# Shaping a minibinder against the ATP synthase epsilon chain

We start with a 63-residue minibinder, modelled with one of its strands running alongside a strand of its target, the ATP synthase epsilon chain from Fusobacterium.

Target sequence: MATSFMVKVVTPTKVVLEQEADFLLVRTTEGDMGILGNHFPLVAALADGQMKIRKDKREKFFRVEGGFIEISNNQVTILSNQAYPQEERVI

Starting binder: EPPPPAPVLDSWRIDEYEFILREDGLLEQWRNGELTAWRQARVDEILNNFKPAIIARGERARQ

In silico complex, binder last:
């Protein structure tokens, strides 16, 4: 069983996404970062780029433009200037 | 299928977390035997910037 964690993506105007994940891939200003459950708390600046969120066999892709990622208490919050969906796939 | 991991270059622990830096710039983060995160970056950036910042954050959390 994969460990799950909550992901919430927020812009100044709305919550773009709120769902469970077992894997999250983001682009930070220092490079790509893969996130699984129960991770060490941190805050990092996001580069513009694609975000991938996976739950079970479903992957969703989002365009994320700027902002920060905050990880704590088995939860991930992305505070972004703009975020919108791109594609989904089943693997 | 993933390639075998590169050799370990450095490792450190903060509380129940273990960080393993490999020679190819892969930094793994483990907790209680389970991988919790990874990132790919330059070794010198990790050793000079990221590692000190993580250690400082761990020290503040214990205070």

Every structure here is predicted, and every outcome reflects a computed assessment of the interface, not a measurement.

On the binder's fourth strand, T36 and W38 form backbone hydrogen bonds with target L36 and G34, respectively. Nearby, target F40 sits in a loop, surrounded by binder I14, Y17, F19 and Q29 from the strands and I54 and R57 from the helix. We compare each candidate with the parent sequence, meaning the best design so far.

## The target loop and the neighbouring strand

Our first candidate combines Q29L and T36S, and it underperforms in silico. In the parent sequence, binder Q29 lies against target H39 and F40 and hydrogen-bonds to the F40 backbone, while binder T36 touches target G37, N38 and H39. Leucine lacks glutamine's amide and serine lacks threonine's methyl. Either loss could matter, but the candidate has no reliable pose to inspect.

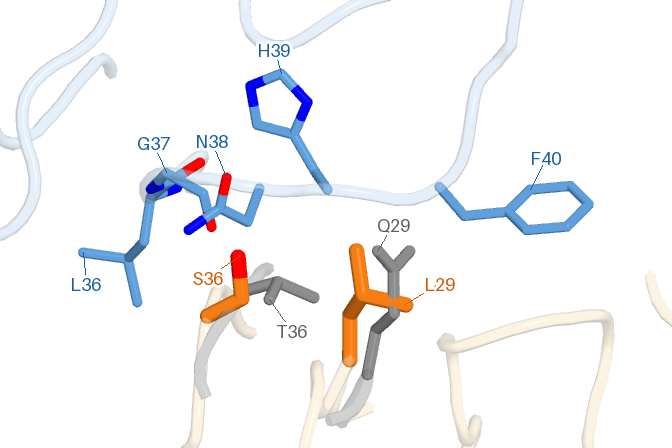
Q29L and T36S overlaid on the parent pose near target L36 to F40, with old side chains gray, new ones orange and target residues blue. The close-ups each come from a single predicted structure, whose polar contacts are dashed; some don't hold up in repeat predictions, and the text doesn't count them.

Next, R39N on the fourth strand also underperforms. The arginine rests against target M33, and with asparagine the binder's placement becomes uncertain. A short polar side chain probably offers methionine less than arginine's long hydrocarbon stem does.

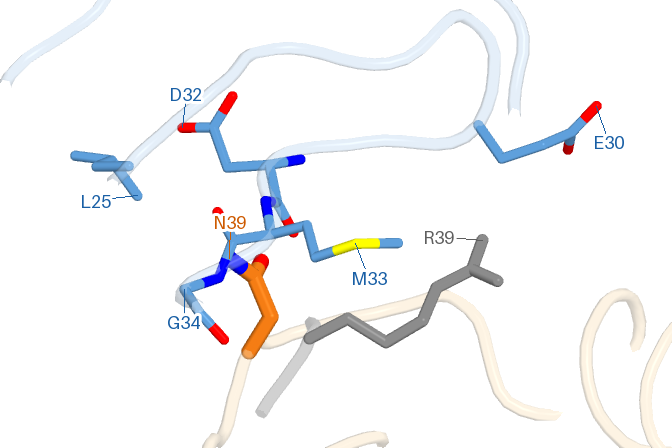
R39N overlaid on the parent pose near target D32, M33 and G34.

With Y17V, on the second strand, we again get a candidate that underperforms. The tyrosine contacts target H39 and F40 and hydrogen-bonds to the H39 backbone. Valine has neither its reach nor its hydroxyl, which may be why no dependable complex emerges.

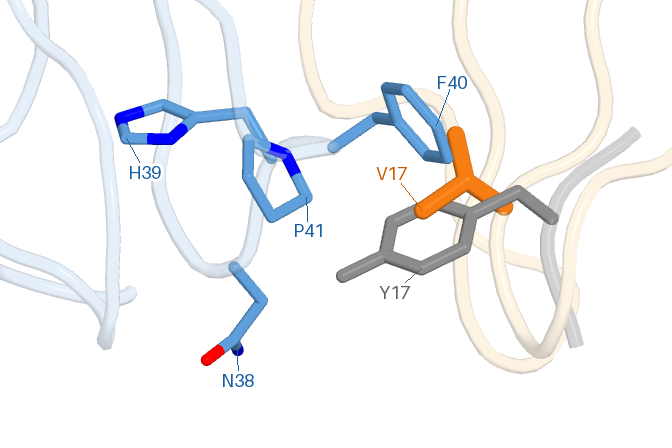
Y17V overlaid on the parent pose near target H39 and F40.

Now take R39L together with E45T. This candidate outperforms the start by a wide margin in silico, and both substitutions are carried forward. Binder L39 keeps the contact with target M33 and adds target G31. On the helix, binder E45 holds a negative charge close to target E30, whereas T45 rests against it uncharged. Binder T36 also gains a backbone hydrogen bond with target G37, and binder F50 now meets target E30 and M33. Better nonpolar packing and relief of repulsion are both plausible, and we cannot divide the credit.

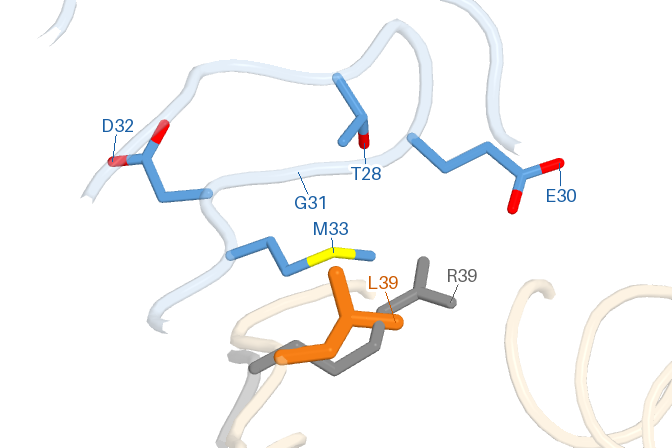
R39L beside target E30, G31, D32 and M33.

## The fourth strand and the residues around target F40

L35W underperforms the new parent sequence badly. Binder L35 lies against target L36, and with tryptophan the model cannot place the binder with confidence. The double ring may be too bulky for this spot.

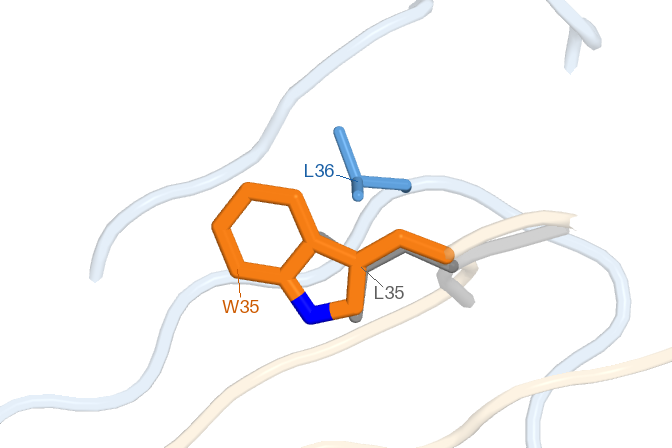
L35W overlaid on the parent pose beside target L36.

On the helix, I54M comes out about level, so I54 stays. Both side chains touch target F40, suggesting some freedom in nonpolar shape. Elsewhere, binder R57 gains a hydrogen bond to the backbone of target P41, while binder F50 loses touch with target M33 and L42.

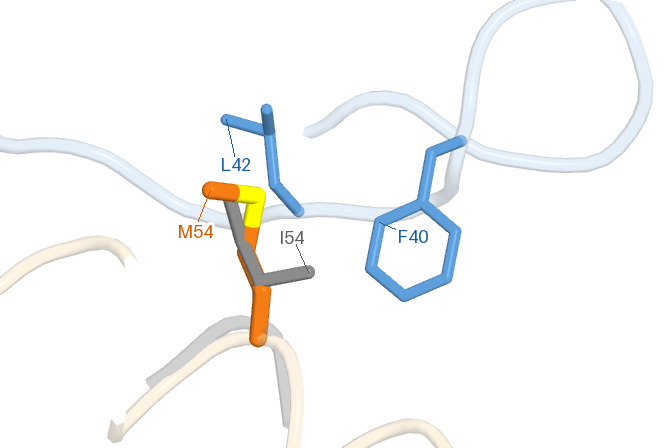
I54M beside target F40 and L42.

What about W38H? It underperforms heavily in silico. Binder W38 spreads across target F23, L25, D32, M33 and G34. Histidine is smaller and more polar, so it probably covers this largely nonpolar patch poorly, and its pose is unresolved.

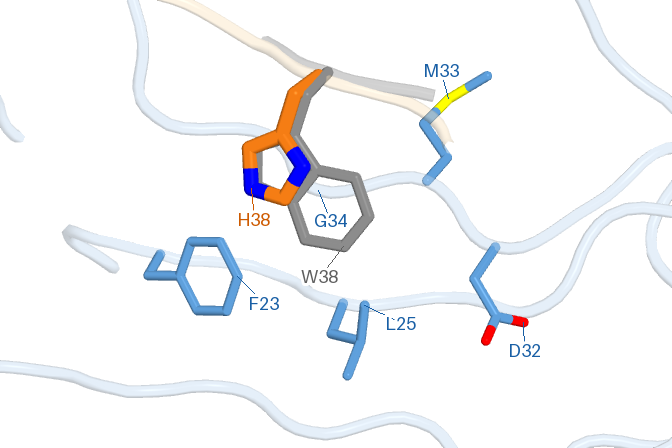
W38H overlaid on the parent pose near target F23, L25 and M33.

W38E, at the same position, also underperforms by a large margin, with no trustworthy pose. Glutamate would remove the ring and bring a charge up to target F23 and L25, likely a costly exchange.

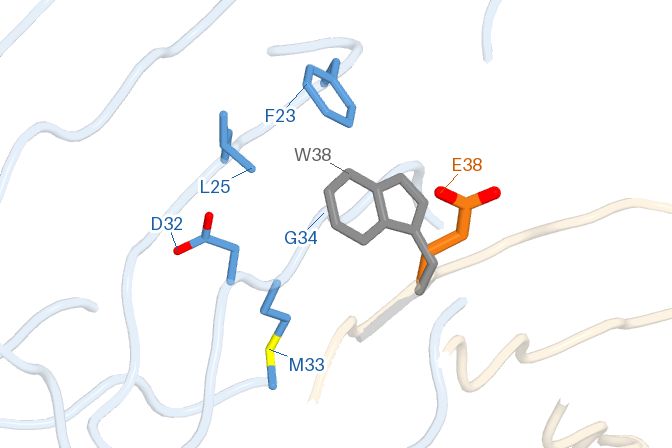
W38E overlaid on the parent pose near target F23, L25 and M33.

On the second strand, F19Y underperforms sharply. Binder F19 meets target F40, and adding just a hydroxyl leaves the binding arrangement in doubt. Perhaps that group finds no room or no hydrogen-bond partner.

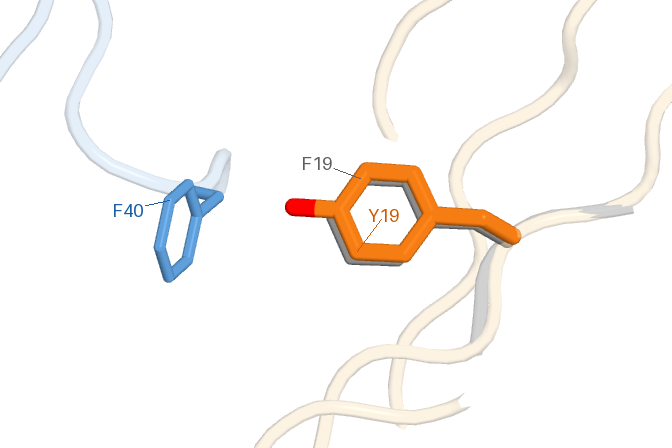
F19Y beside target F40.

Pairing W38E with I54Q gives a candidate that greatly underperforms in silico. Polar groups replace both the tryptophan over target F23 and L25 and the isoleucine against target F40, and no convincing complex forms. Since W38E alone already does great harm, we learn little about I54Q.

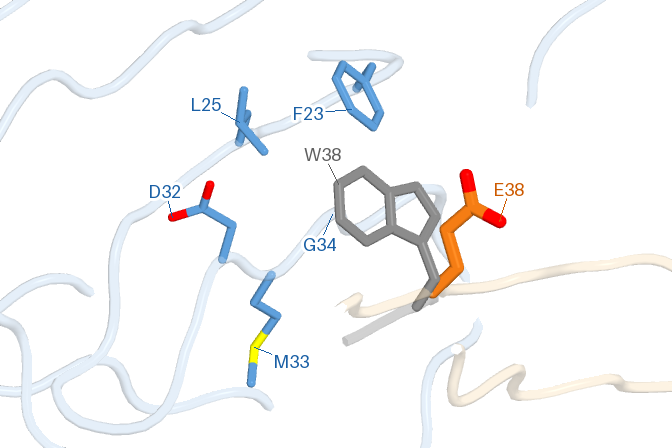
W38E overlaid on the parent pose with target F23, L25, D32, M33 and G34.

A41H, in the loop after the fourth strand, strongly underperforms. The alanine only grazes target E30 and G31, yet with histidine the binder has no settled position. Such light contact does not explain the result, though space may be tight here.

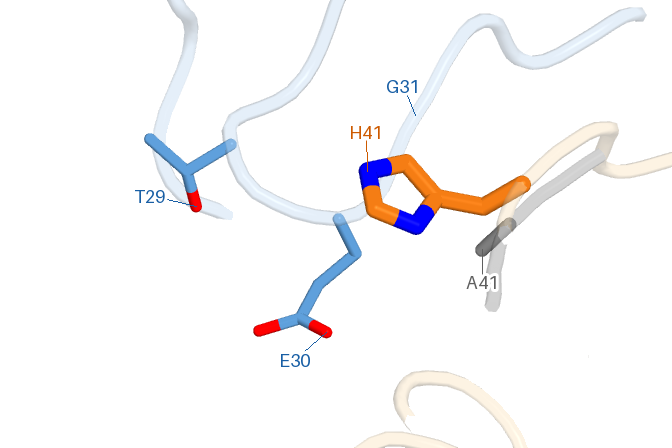
A41H beside target T29, E30 and G31.

The next candidate carries Q29L and W38T, and it underperforms severely. It gives up the amide that bonds to the backbone of target F40 and the ring covering target F23 and L25, and its placement is unreliable. The other substitutions at binder position 38 suggest that losing tryptophan could be enough.

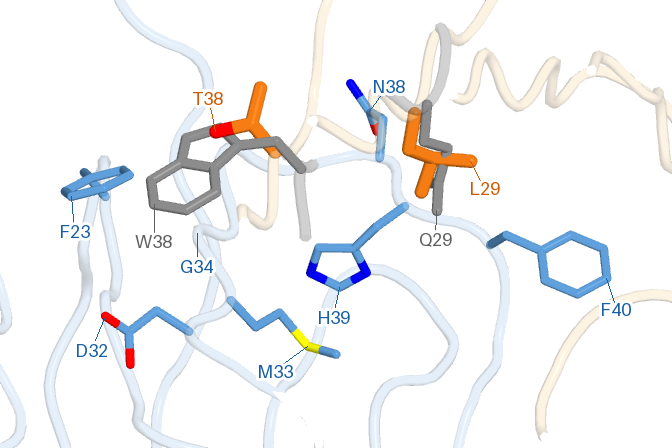
Q29L and W38T overlaid on the parent pose near target F23, M33, H39 and F40.

Together, I14Y and L35I underperform in silico. Binder Y14, on the first strand, still touches target F40, and binder I35 still touches target L36. Binder R57 gains a hydrogen bond to the backbone of target P41 and a contact with target L42, while binder F50 leaves target E30. These shifts do not tell us which substitution is responsible.

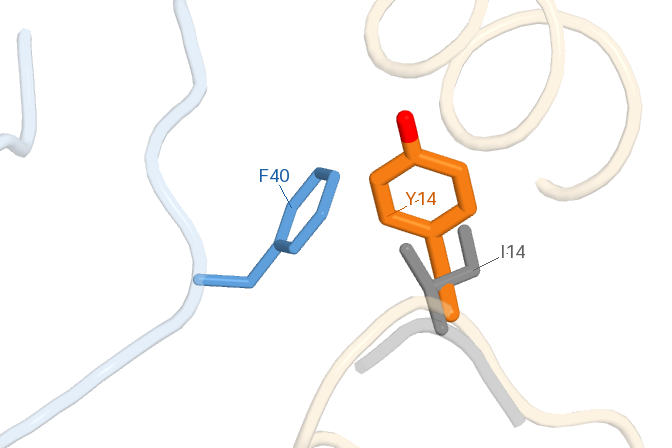
I14Y beside target F40.

R31H, on the third strand, roughly matches the parent sequence and is not kept. Either residue merely brushes target N38, which fits a tolerant position, although binder F50 loses its contact with target M33.

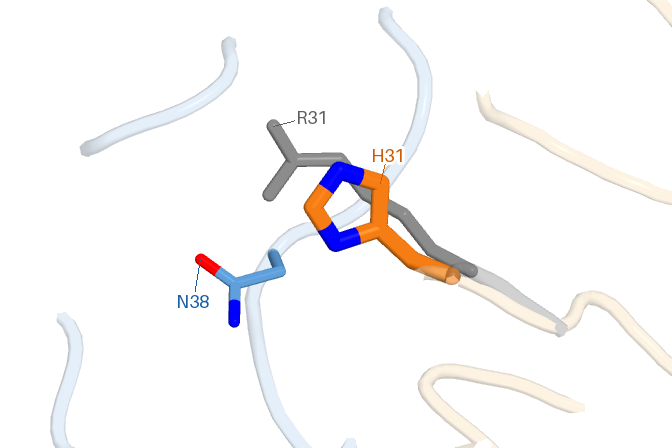
R31H beside target N38.

With T36I, the candidate underperforms by a long way. Its backbone hydrogen bonds to target L36 and G37 survive, and isoleucine adds target H39 to the contacts with G37 and N38. Meanwhile, binder F50 parts from target M33 and L42. A larger, nonpolar side chain may suit this polar loop poorly, but the contacts alone do not account for so large a drop.

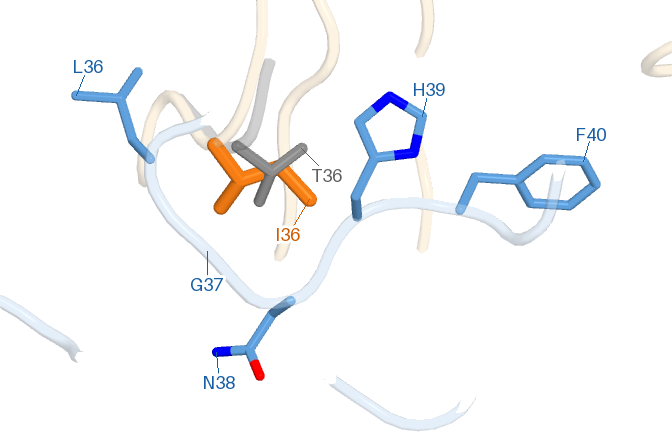
T36I beside target L36, G37, N38 and H39.

## The helix and the sheet

F50V, on the helix, outperforms the parent sequence in silico and is carried forward. The phenylalanine reaches target E30, M33 and L42, while valine touches only E30. The shorter contact list does not explain the gain, although a smaller residue might let the surrounding interface settle more comfortably.

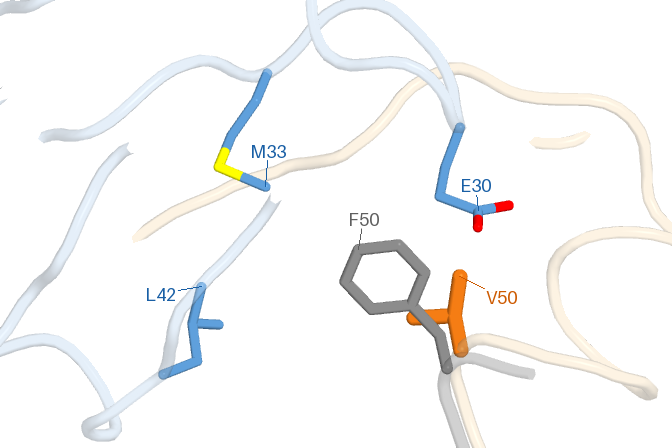
F50V beside target E30, M33 and L42.

Back on the fourth strand, L39T underperforms dramatically. Leucine sits against target G31 and M33, and threonine yields no secure pose. Together with the asparagine result, this suggests that the site prefers a longer stretch of hydrocarbon, which leucine and even arginine supply.

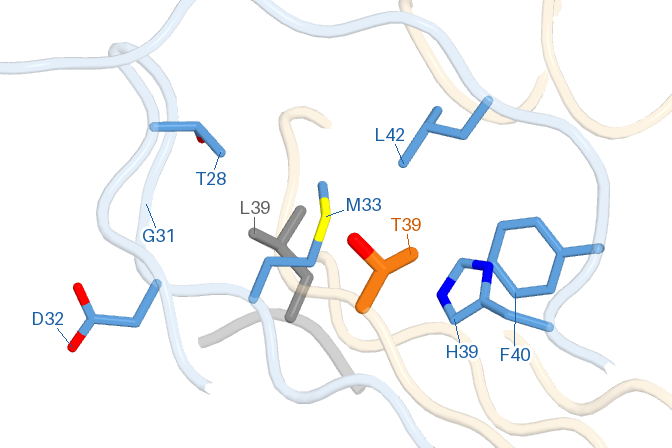
L39T with target T28, G31, D32 and M33.

Combining I14M with Y17I produces a candidate that underperforms steeply. In the parent sequence both positions contact target F40, and binder Y17 also meets target H39. The new contacts are too uncertain to read. Losing the tyrosine ring echoes Y17V, but methionine may contribute as well.

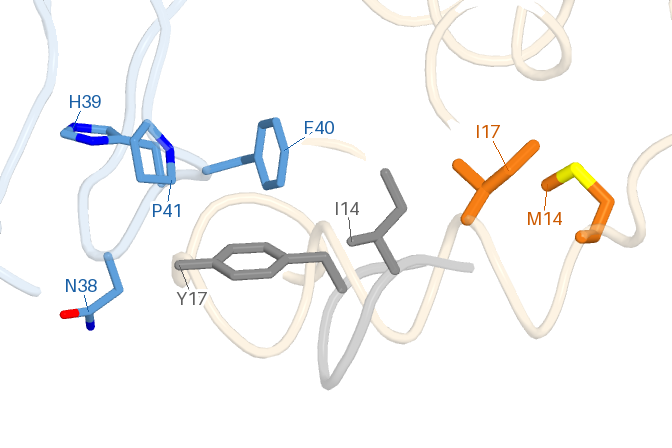
I14M and Y17I overlaid on the parent pose near target H39 and F40.

L35F outperforms the parent sequence in silico, and we keep it. Like leucine, phenylalanine lies against target L36. Its flat ring may offer more packing surface while avoiding the bulk of tryptophan.

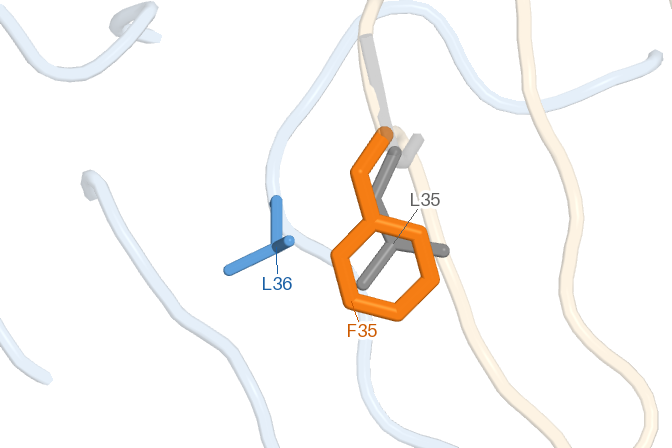
L35F beside target L36.

## The whole interface

The best design overall carries L35F, R39L, E45T and F50V. It far outperforms the start in silico, and its interface is predicted with confidence.

Final binder: EPPPPAPVLDSWRIDEYEFILREDGLLEQWRNGEFTAWLQARVDTILNNVKPAIIARGERARQ

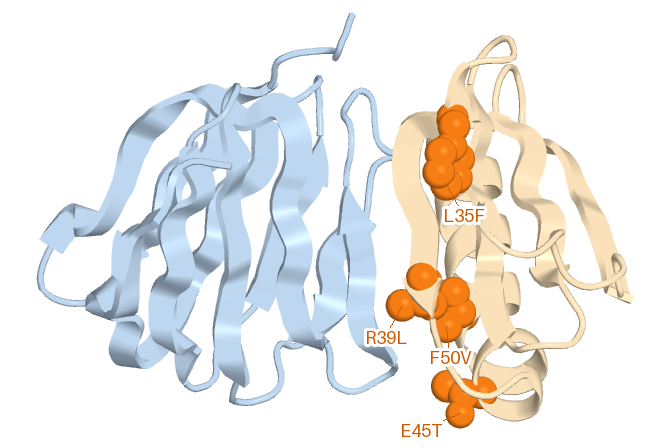
The final complex, with the target pale blue, the binder pale orange and side chains that differ from the start shown as orange spheres.

So what does this target want? The predictions favor a binder strand that pairs with it backbone to backbone, joining binder T36 to target L36 and G37, binder W38 to target G34, and binder Q40 to target D32. Along that binder strand, they favor phenylalanine at 35, threonine at 36, tryptophan at 38 over target F23 and L25, and leucine at 39 against target M33.

Around target F40, they favor a largely nonpolar enclosure, with binder Y17 and F19 as aromatic walls and isoleucine or methionine at 54. Binder I14, Q29 and R57 complete it, though none is tested alone. Facing target E30, the preferred helix has small, uncharged residues: valine at 50 and threonine at 45, the latter introduced only alongside R39L.

For predicted binding, the things to avoid in the binder are smaller polar or charged replacements at 38, short polar residues at 39, loss of the ring at 17 and an added hydroxyl at 19. Extra bulk needs care too, since the predictions disfavor tryptophan at 35, isoleucine at 36 and histidine at 41.